# Fitting a two-helix minibinder to ArsR

The binder covers a largely nonpolar, mostly helical surface on ArsR, a regulatory protein from Pseudomonadota. One part, near the start of the target chain, is rich in alanine and leucine. The other, near its end, presents leucine, isoleucine, threonine and tyrosine.

Target sequence: MKGHAEAAAEMLKQLANSHRLLILCQLIGGEKSVGELCEVIDLSQSAVSQHLAKLRESGIVSAEKRGQMVYYRLCSMEVHALLSTLYLIYCRP

Starting binder, 65 residues: MSEEAIRELRETYEDLMRILRELFEEALRRAGGEEEERRRIRELRAEAMAIATMMYLSILRMLMS

The two are predicted to dock like this:
């Protein structure tokens, strides 16, 4: 079993990527599907899905199926605080 | 021995800070001469850097305890 320090270090590692930061920034405004994220992030659907898988595995986001769609949401308060600074600059509608 | 974990954590922190710095520098370039917008961007940069640093230091303390 991974220790608390190792899990926290892994979370920080996931934040050290500009594409993942942009994905998380979009989730500040509310949950989104992969398709919705691809509308605003210039990456393929497979690339976005790979980033989301890493974020989910590290506990930064969670996934919920609603009908035929899967929605992702931010579920780490520390990450939320960091990304709120970027949201105000990059990710407001 | 935790030396490897501490080195990896420091490298991660340095990468995150570089990425954040680049994002805020781009935001400042986009703001141009808009003084109030530039001031808000600098304040948000300071906040982001402080949060990232606190996350790093908290993890470092756990690794060294």
């Amino acid at each position: 079993m991974k220790g608390h320090a190792e899990a926290a270090a892994e979370m920080l590692k996931q934040l050290a990527n500009s594409h993942r930061l942009l994905i998380l920034c979009q989730l500040i405004g509310g949950e989104k599907s992969v398709g919705e994220l691809c509308e605003v992030i210039d990456l393929s659907q497979s690339a976005v899905s790979q980033h989301l898988a890493k974020l989910r595995e590290s506990g930064i986001v969670s996934a919920e199926k609603r009908g035929q769609m899967v929605y992702y949401r931010l579920c780490s308060m520390e990450v939320h605080a960091l990304l709120s600074t970027l949201y105000l600059i990059y990710c407001r509608p | 021995m935790s030396e490897e974990a501490i080195r990896e954590l420091r490298e991660t922190y340095e990468d995150l800070m570089r990425i954040l710095r680049e994002l805020f520098e781009e935001a400042l370039r986009r703001a141009g001469g808009e003084e109030e917008e530039r001031r808000r961007i600098r304040e948000l940069r300071a906040e982001a850097m402080a949060i990232a640093t606190m996350m790093y230091l908290s993890i470092l303390r756990m690794l060294m305890s």

The binder's first helix runs from target Ala9 past Ala16 to Tyr90. Its second helix returns from target Ile89 past Thr85 to Ala5. Each variant is made from the running best and compared with it. All structures and binding effects here, however plausible, are predictions rather than measurements.

## The middle of the interface and its flanks

After Leu16Tyr, the binder shows a large loss in predicted affinity relative to the starting design. Binder Leu16, on the first helix, nestles against target Leu12, Leu15 and Ala16. With tyrosine there, the binder cannot be placed reliably, which suggests that a bulky ring with a polar hydroxyl fits this nonpolar spot poorly. Leucine stays.

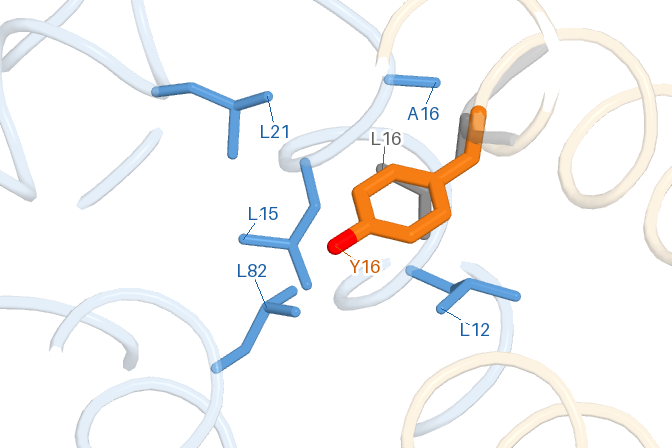
Leu16Tyr laid onto the earlier pose, with the old side chain gray, the new one orange, and target Leu12, Leu15, Ala16, Leu21 and Leu82 blue. These views use one predicted model apiece and draw its polar contacts as dashes; only those that persist from model to model count as bonds in the text.

With Glu26Phe, Ala27Phe, Ala48Met and Tyr56Leu in place, the binder is expected to bind far worse, and none is kept. Beforehand, binder Glu26 grazes target Tyr90, while binder Ala27 rests against that tyrosine and shares a backbone hydrogen bond with it. On the second helix, Ala48 meets target Thr85, and binder Tyr56 has no lasting partner. The variant yields no trustworthy pose. Crowding at the two alanine sites is a reasonable guess, but the mutations cannot be judged separately.

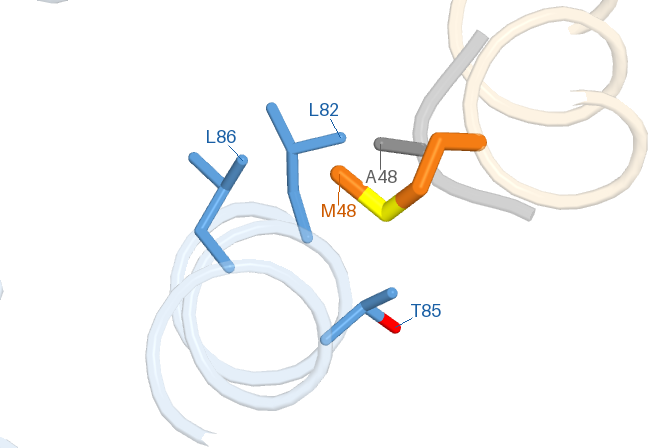
Ala48Met beside target Leu82, Thr85 and Leu86.

Ser58Arg outperforms the running best in predicted binding. Ser58, on the binder's second helix, makes no sustained contact, whereas the longer, positively charged arginine forms a salt bridge with target Glu78. Binder Met55 also comes to lie against that glutamate. The new charge pair probably accounts for the gain, and Arg58 is carried forward.

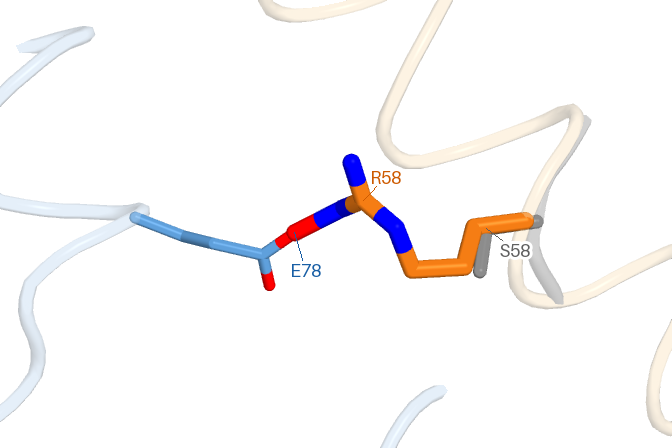
Ser58Arg with target Glu78.

## Along the first helix

After Leu23Ala, computed affinity falls far below that of the running best. Binder Leu23 lies against target Leu86 and Tyr90, with a backbone hydrogen bond to the latter; alanine touches only target Ile89. Binder Leu20 picks up target Leu86, but binder Ala27 loses its contact and hydrogen bond with target Tyr90, and binder Leu9 leaves target Ala9. A methyl group seems too small to keep this helix well seated, so leucine is retained.

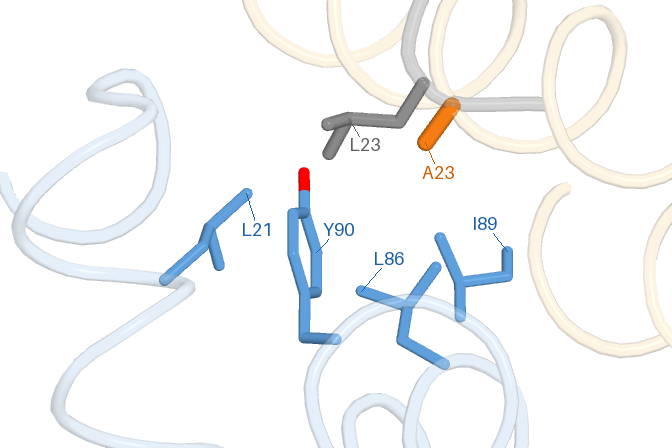
Leu23Ala among target Leu21, Leu86, Ile89 and Tyr90.

With Leu23Met in place, the binder is predicted to bind about as well as before. Methionine, another sizeable nonpolar residue, preserves leucine's interactions and reaches target Leu22, while binder Leu20 gains target Leu86. However, binder Ala27 again loses its hold on target Tyr90. These changes may cancel out, and the running best is unchanged.

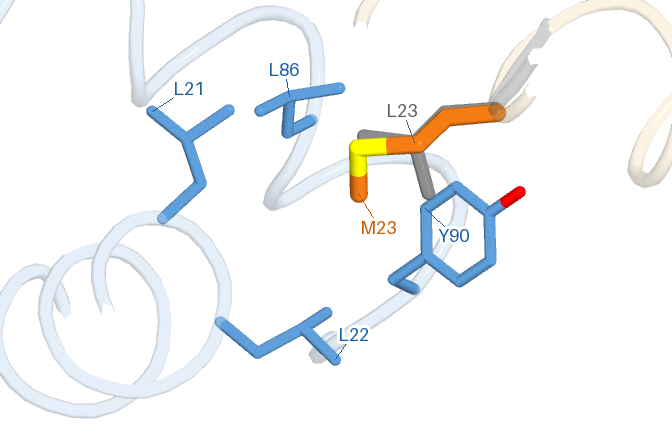
Leu23Met among target Leu21, Leu22, Leu86 and Tyr90.

Thr12Asp, set against the running best, comes out ahead in modelled binding and is adopted. Binder Thr12 touches target Leu12 and Lys13, while aspartate keeps only the lysine. A negative charge beside that positive side chain may help, although no salt bridge appears. The surrounding contacts also shift: target Leu12 exchanges binder Leu16 and Met55 for binder Leu9, and binder Met62 gains target Ala8.

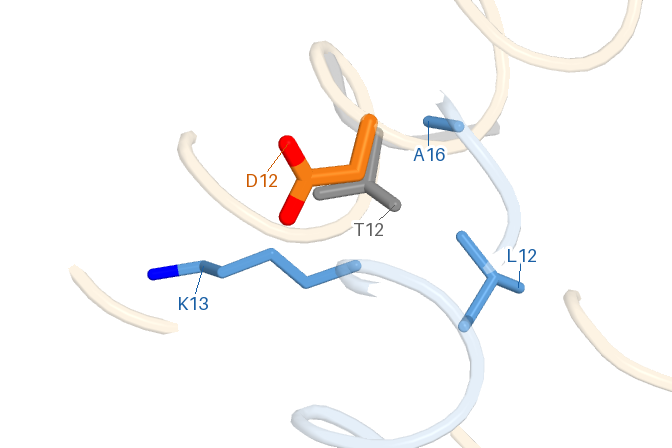
Thr12Asp near target Leu12, Lys13 and Ala16.

## Both ends of the helical pair

After Leu23Phe, Glu25Asp, Glu37Arg and Leu63Phe, the binder shows a gain in predicted affinity, and all four are carried forward. Binder Phe23 keeps leucine's contacts and backbone hydrogen bond while extending to target Ser18, Leu21 and Leu22. At the opposite end, binder Phe63 covers target Ala5, Glu6 and Ala9, where leucine reaches only the first. Binder positions 25 and 37 have no regular target partner before or after. The broader coverage by aromatic rings is an appealing explanation, but this variant cannot credit any single mutation.

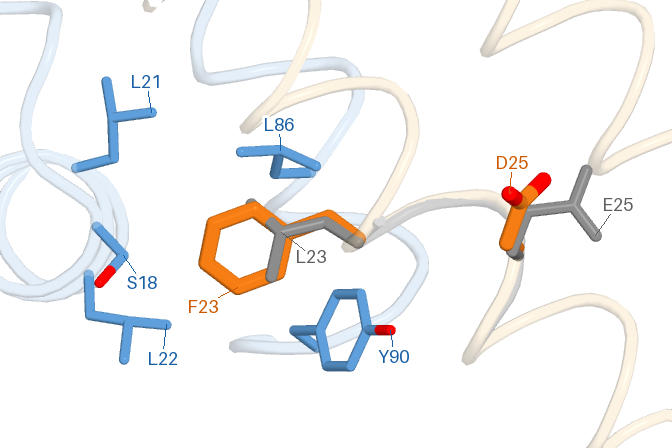
Leu23Phe and Glu25Asp, with target Ser18, Leu21, Leu22, Leu86 and Tyr90.

## The second helix and the outer surface

With Arg58Leu in place, the binder is expected to bind much more weakly, so arginine stays. Leucine cannot form the salt bridge with target Glu78 and finds no replacement contact, and binder Met62 slips away from target Ala8. Together with the earlier comparison to serine, this suggests that position 58 benefits from reach and positive charge.

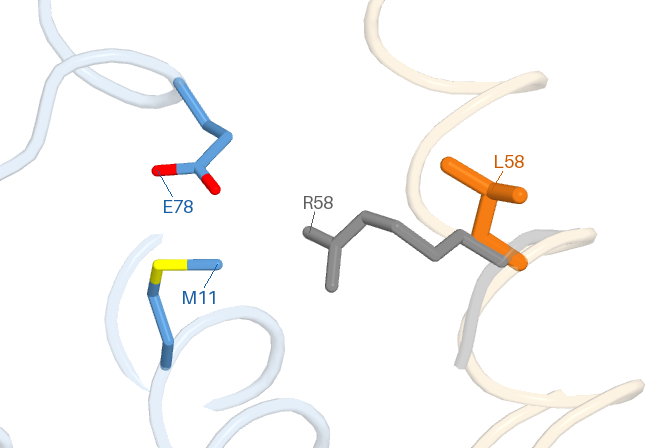
Arg58Leu near target Met11 and Glu78.

Arg37Phe roughly matches the running best in computed binding and is not adopted. Neither side chain engages the target consistently from this second-helix position, although binder Phe24 gains a contact with target Thr85. When such different residues perform alike, the position probably contributes little to the interface.

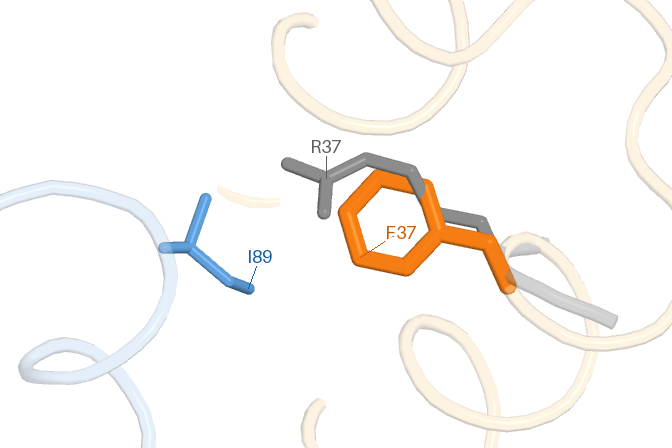
Arg37Phe with target Ile89.

After Ala48Ile, predicted affinity drops sharply relative to the running best. Binder Ala48 sits against target Thr85, and isoleucine adds target Leu82. Elsewhere, however, binder Ala27 and Ile41 both lose target Ile89, and binder Leu44 loses target Leu88. The branched side chain may act as a wedge, gaining a local contact while lifting other residues away. Alanine is kept.

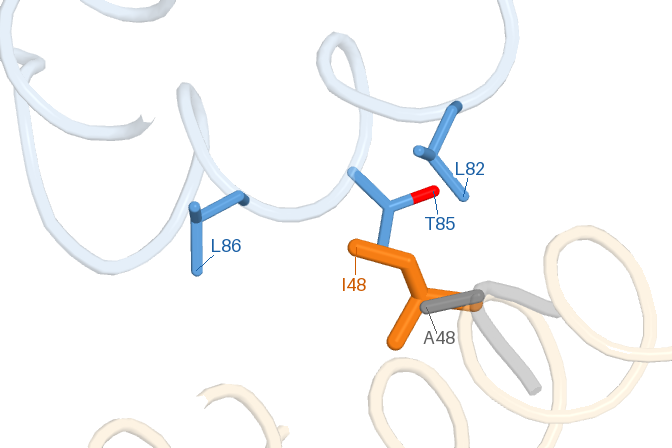
Ala48Ile beside target Leu82, Thr85 and Leu86.

With Glu14Arg in place, modelled binding is about the same. This first-helix position has no persistent target contact with either residue, which probably explains why reversing its charge matters so little. The running best keeps glutamate.

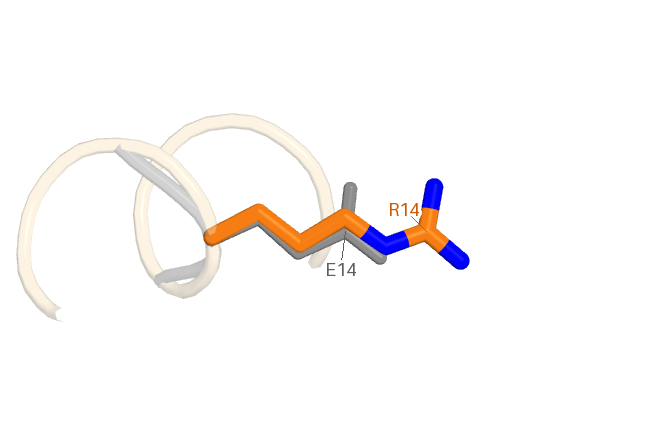
Glu14Arg, with no target residue close enough to be drawn.

Met55Asn underperforms the running best by a wide margin in predicted binding and is discarded. Binder Met55, on the second helix, spans target Leu15 and Glu78. The shorter, polar asparagine holds neither, and binder Met62 also loses target His4 and Ala8. Methionine's long, flexible side chain seems to fill the space between the two target segments and help seat the end of the binder helix.

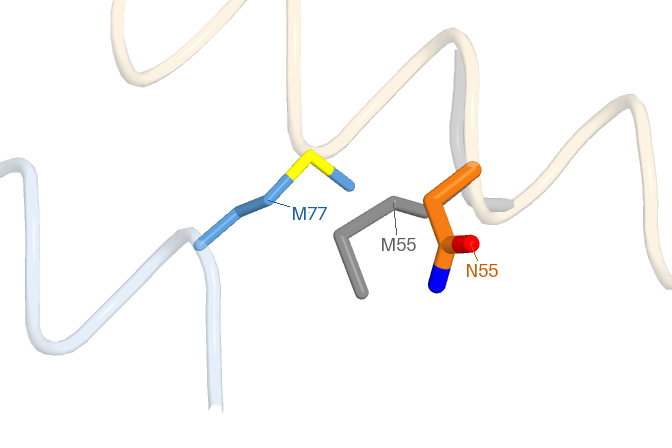
Met55Asn, with the old binder laid onto the new pose and target Met77 drawn.

After Ile59Thr, the binder shows approximate parity with the running best in computed affinity. Binder Ile59 contacts target Ala8, Ala9 and Leu12, and the smaller threonine retains the alanines. Binder Leu9 takes up target Leu12 and binder Met55 gains target Met11, while binder Met62 loses target His4. Threonine's similar branching and these adjustments may make up for the lost bulk. Isoleucine remains in the running best.

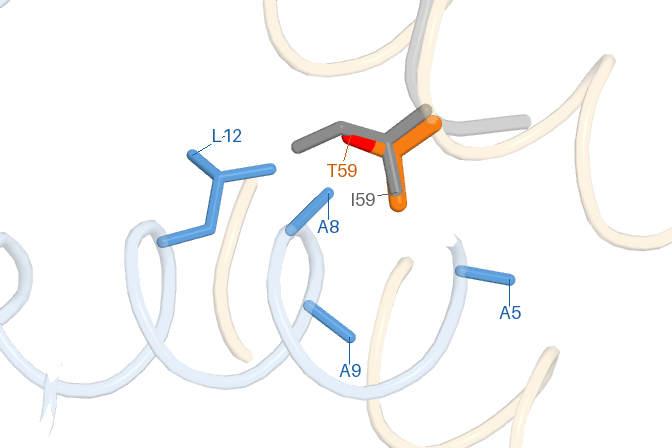
Ile59Thr near target Ala5, Ala8, Ala9 and Leu12.

## The shared face of the two helices

With Leu9Val, Leu16Met, Leu44Phe and Arg58Leu in place, the binder is predicted to bind far worse, and the set is dropped. In the running best, binder Leu9 meets target Ala9, binder Leu16 meets target Leu15 and Ala16, and binder Leu44 lies across target Thr85, Leu88 and Ile89. The variant has no dependable pose from which to read new contacts. Arg58Leu, which removes the salt bridge to target Glu78, is very costly alone and could be enough to explain the result. The effects of the other three remain unknown.

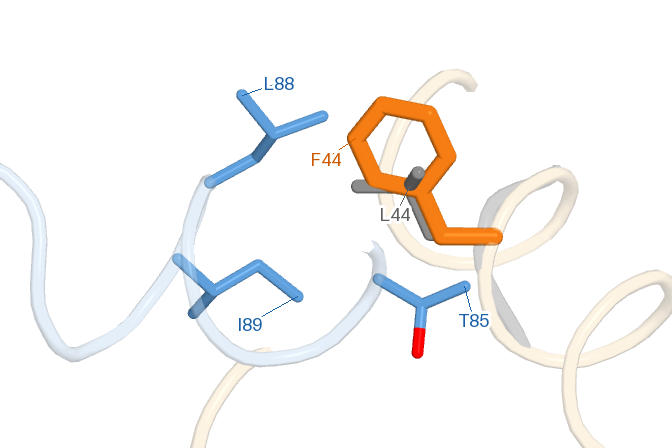
Leu44Phe laid onto the earlier pose, beside target Thr85, Leu88 and Ile89.

Asp12Glu, Ala27Met, Ala48Ser and Met62Tyr together fall far short of the running best in modelled binding, and none is retained. Before the change, binder Asp12 touches target Lys13, binder Ala27 fits against target Ile89 and Tyr90, binder Ala48 meets target Thr85, and binder Met62 covers target His4, Ala5 and Ala8. Afterwards the binder's placement is too uncertain for contacts to explain the loss. Added bulk at positions 27 or 62, or polarity at 48, could contribute.

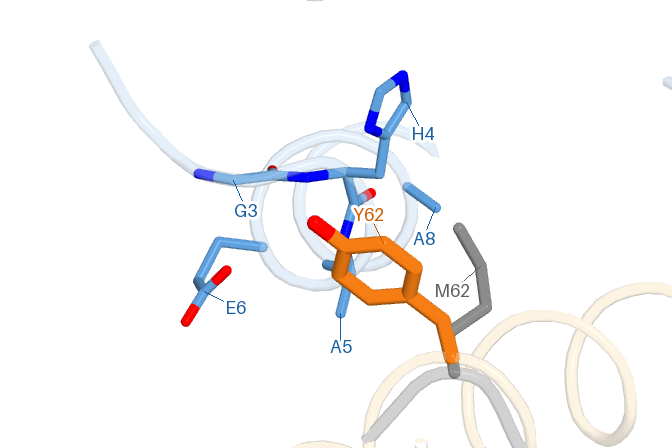
Met62Tyr laid onto the earlier pose, near target Gly3, His4, Ala5, Glu6 and Ala8.

After Phe63Met, predicted affinity is about level with the running best, which keeps phenylalanine. The ring lies over target Ala5, Glu6 and Ala9, whereas methionine only brushes the two alanines. Close contact at this tip of the binder therefore appears dispensable. That hints, without proving it, that Phe23 matters more than Phe63 in the variant that introduces both.

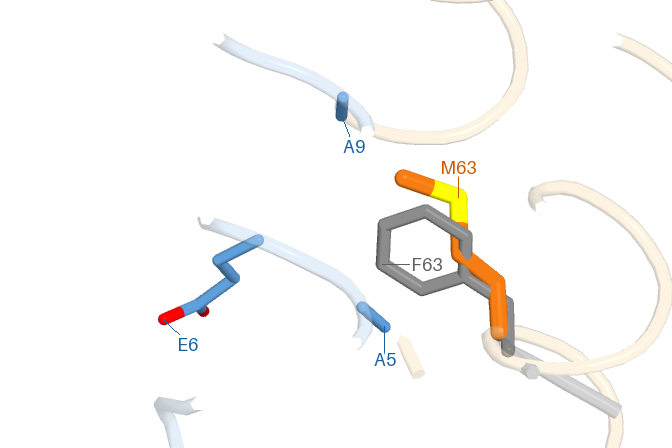
Phe63Met near target Ala5, Glu6 and Ala9.

## The whole interface

The best design overall carries Thr12Asp, Leu23Phe, Glu25Asp, Glu37Arg, Ser58Arg and Leu63Phe. Its predicted binding is far better than that of the starting design, and its interface is modelled with confidence.

Final binder: MSEEAIRELREDYEDLMRILREFFDEALRRAGGEEERRRRIRELRAEAMAIATMMYLRILRMFMS

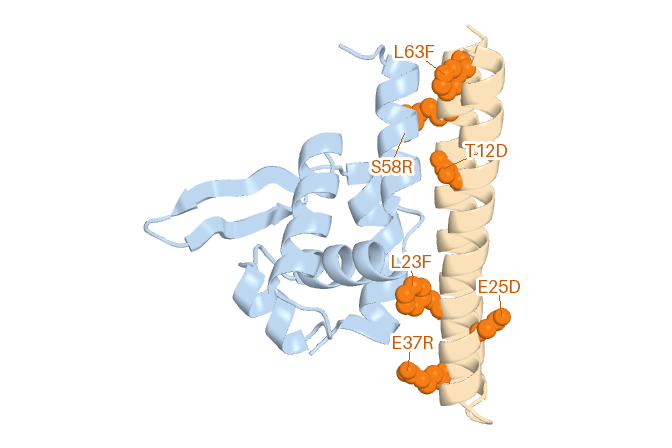
The final complex, with the target pale blue, the binder pale orange and the side chains that differ from the start as orange spheres.

Against ArsR, the predictions favor a broad nonpolar face supported by complementary charges. Binder position 23 wants a large hydrophobic side chain against target Leu86 and Tyr90: leucine and methionine perform alike, and the best design uses phenylalanine. Leucine at binder position 16 and methionine at 55 suit the region around target Leu15, while alanine at binder position 48 suits the close approach to target Thr85. Binder Phe24, Ala27, Ile41 and Leu44 surround target Ile89, though none is tested alone. The favored charges are binder Arg58 opposite target Glu78 and binder Asp12 beside target Lys13.

Binder positions 14, 37, 59 and 63 tolerate the single mutations tried there. The changes to avoid, according to the predictions, are tyrosine at 16, a side chain as small as alanine at 23, added bulk at 48, a short polar residue at 55, and loss of the salt bridge at 58.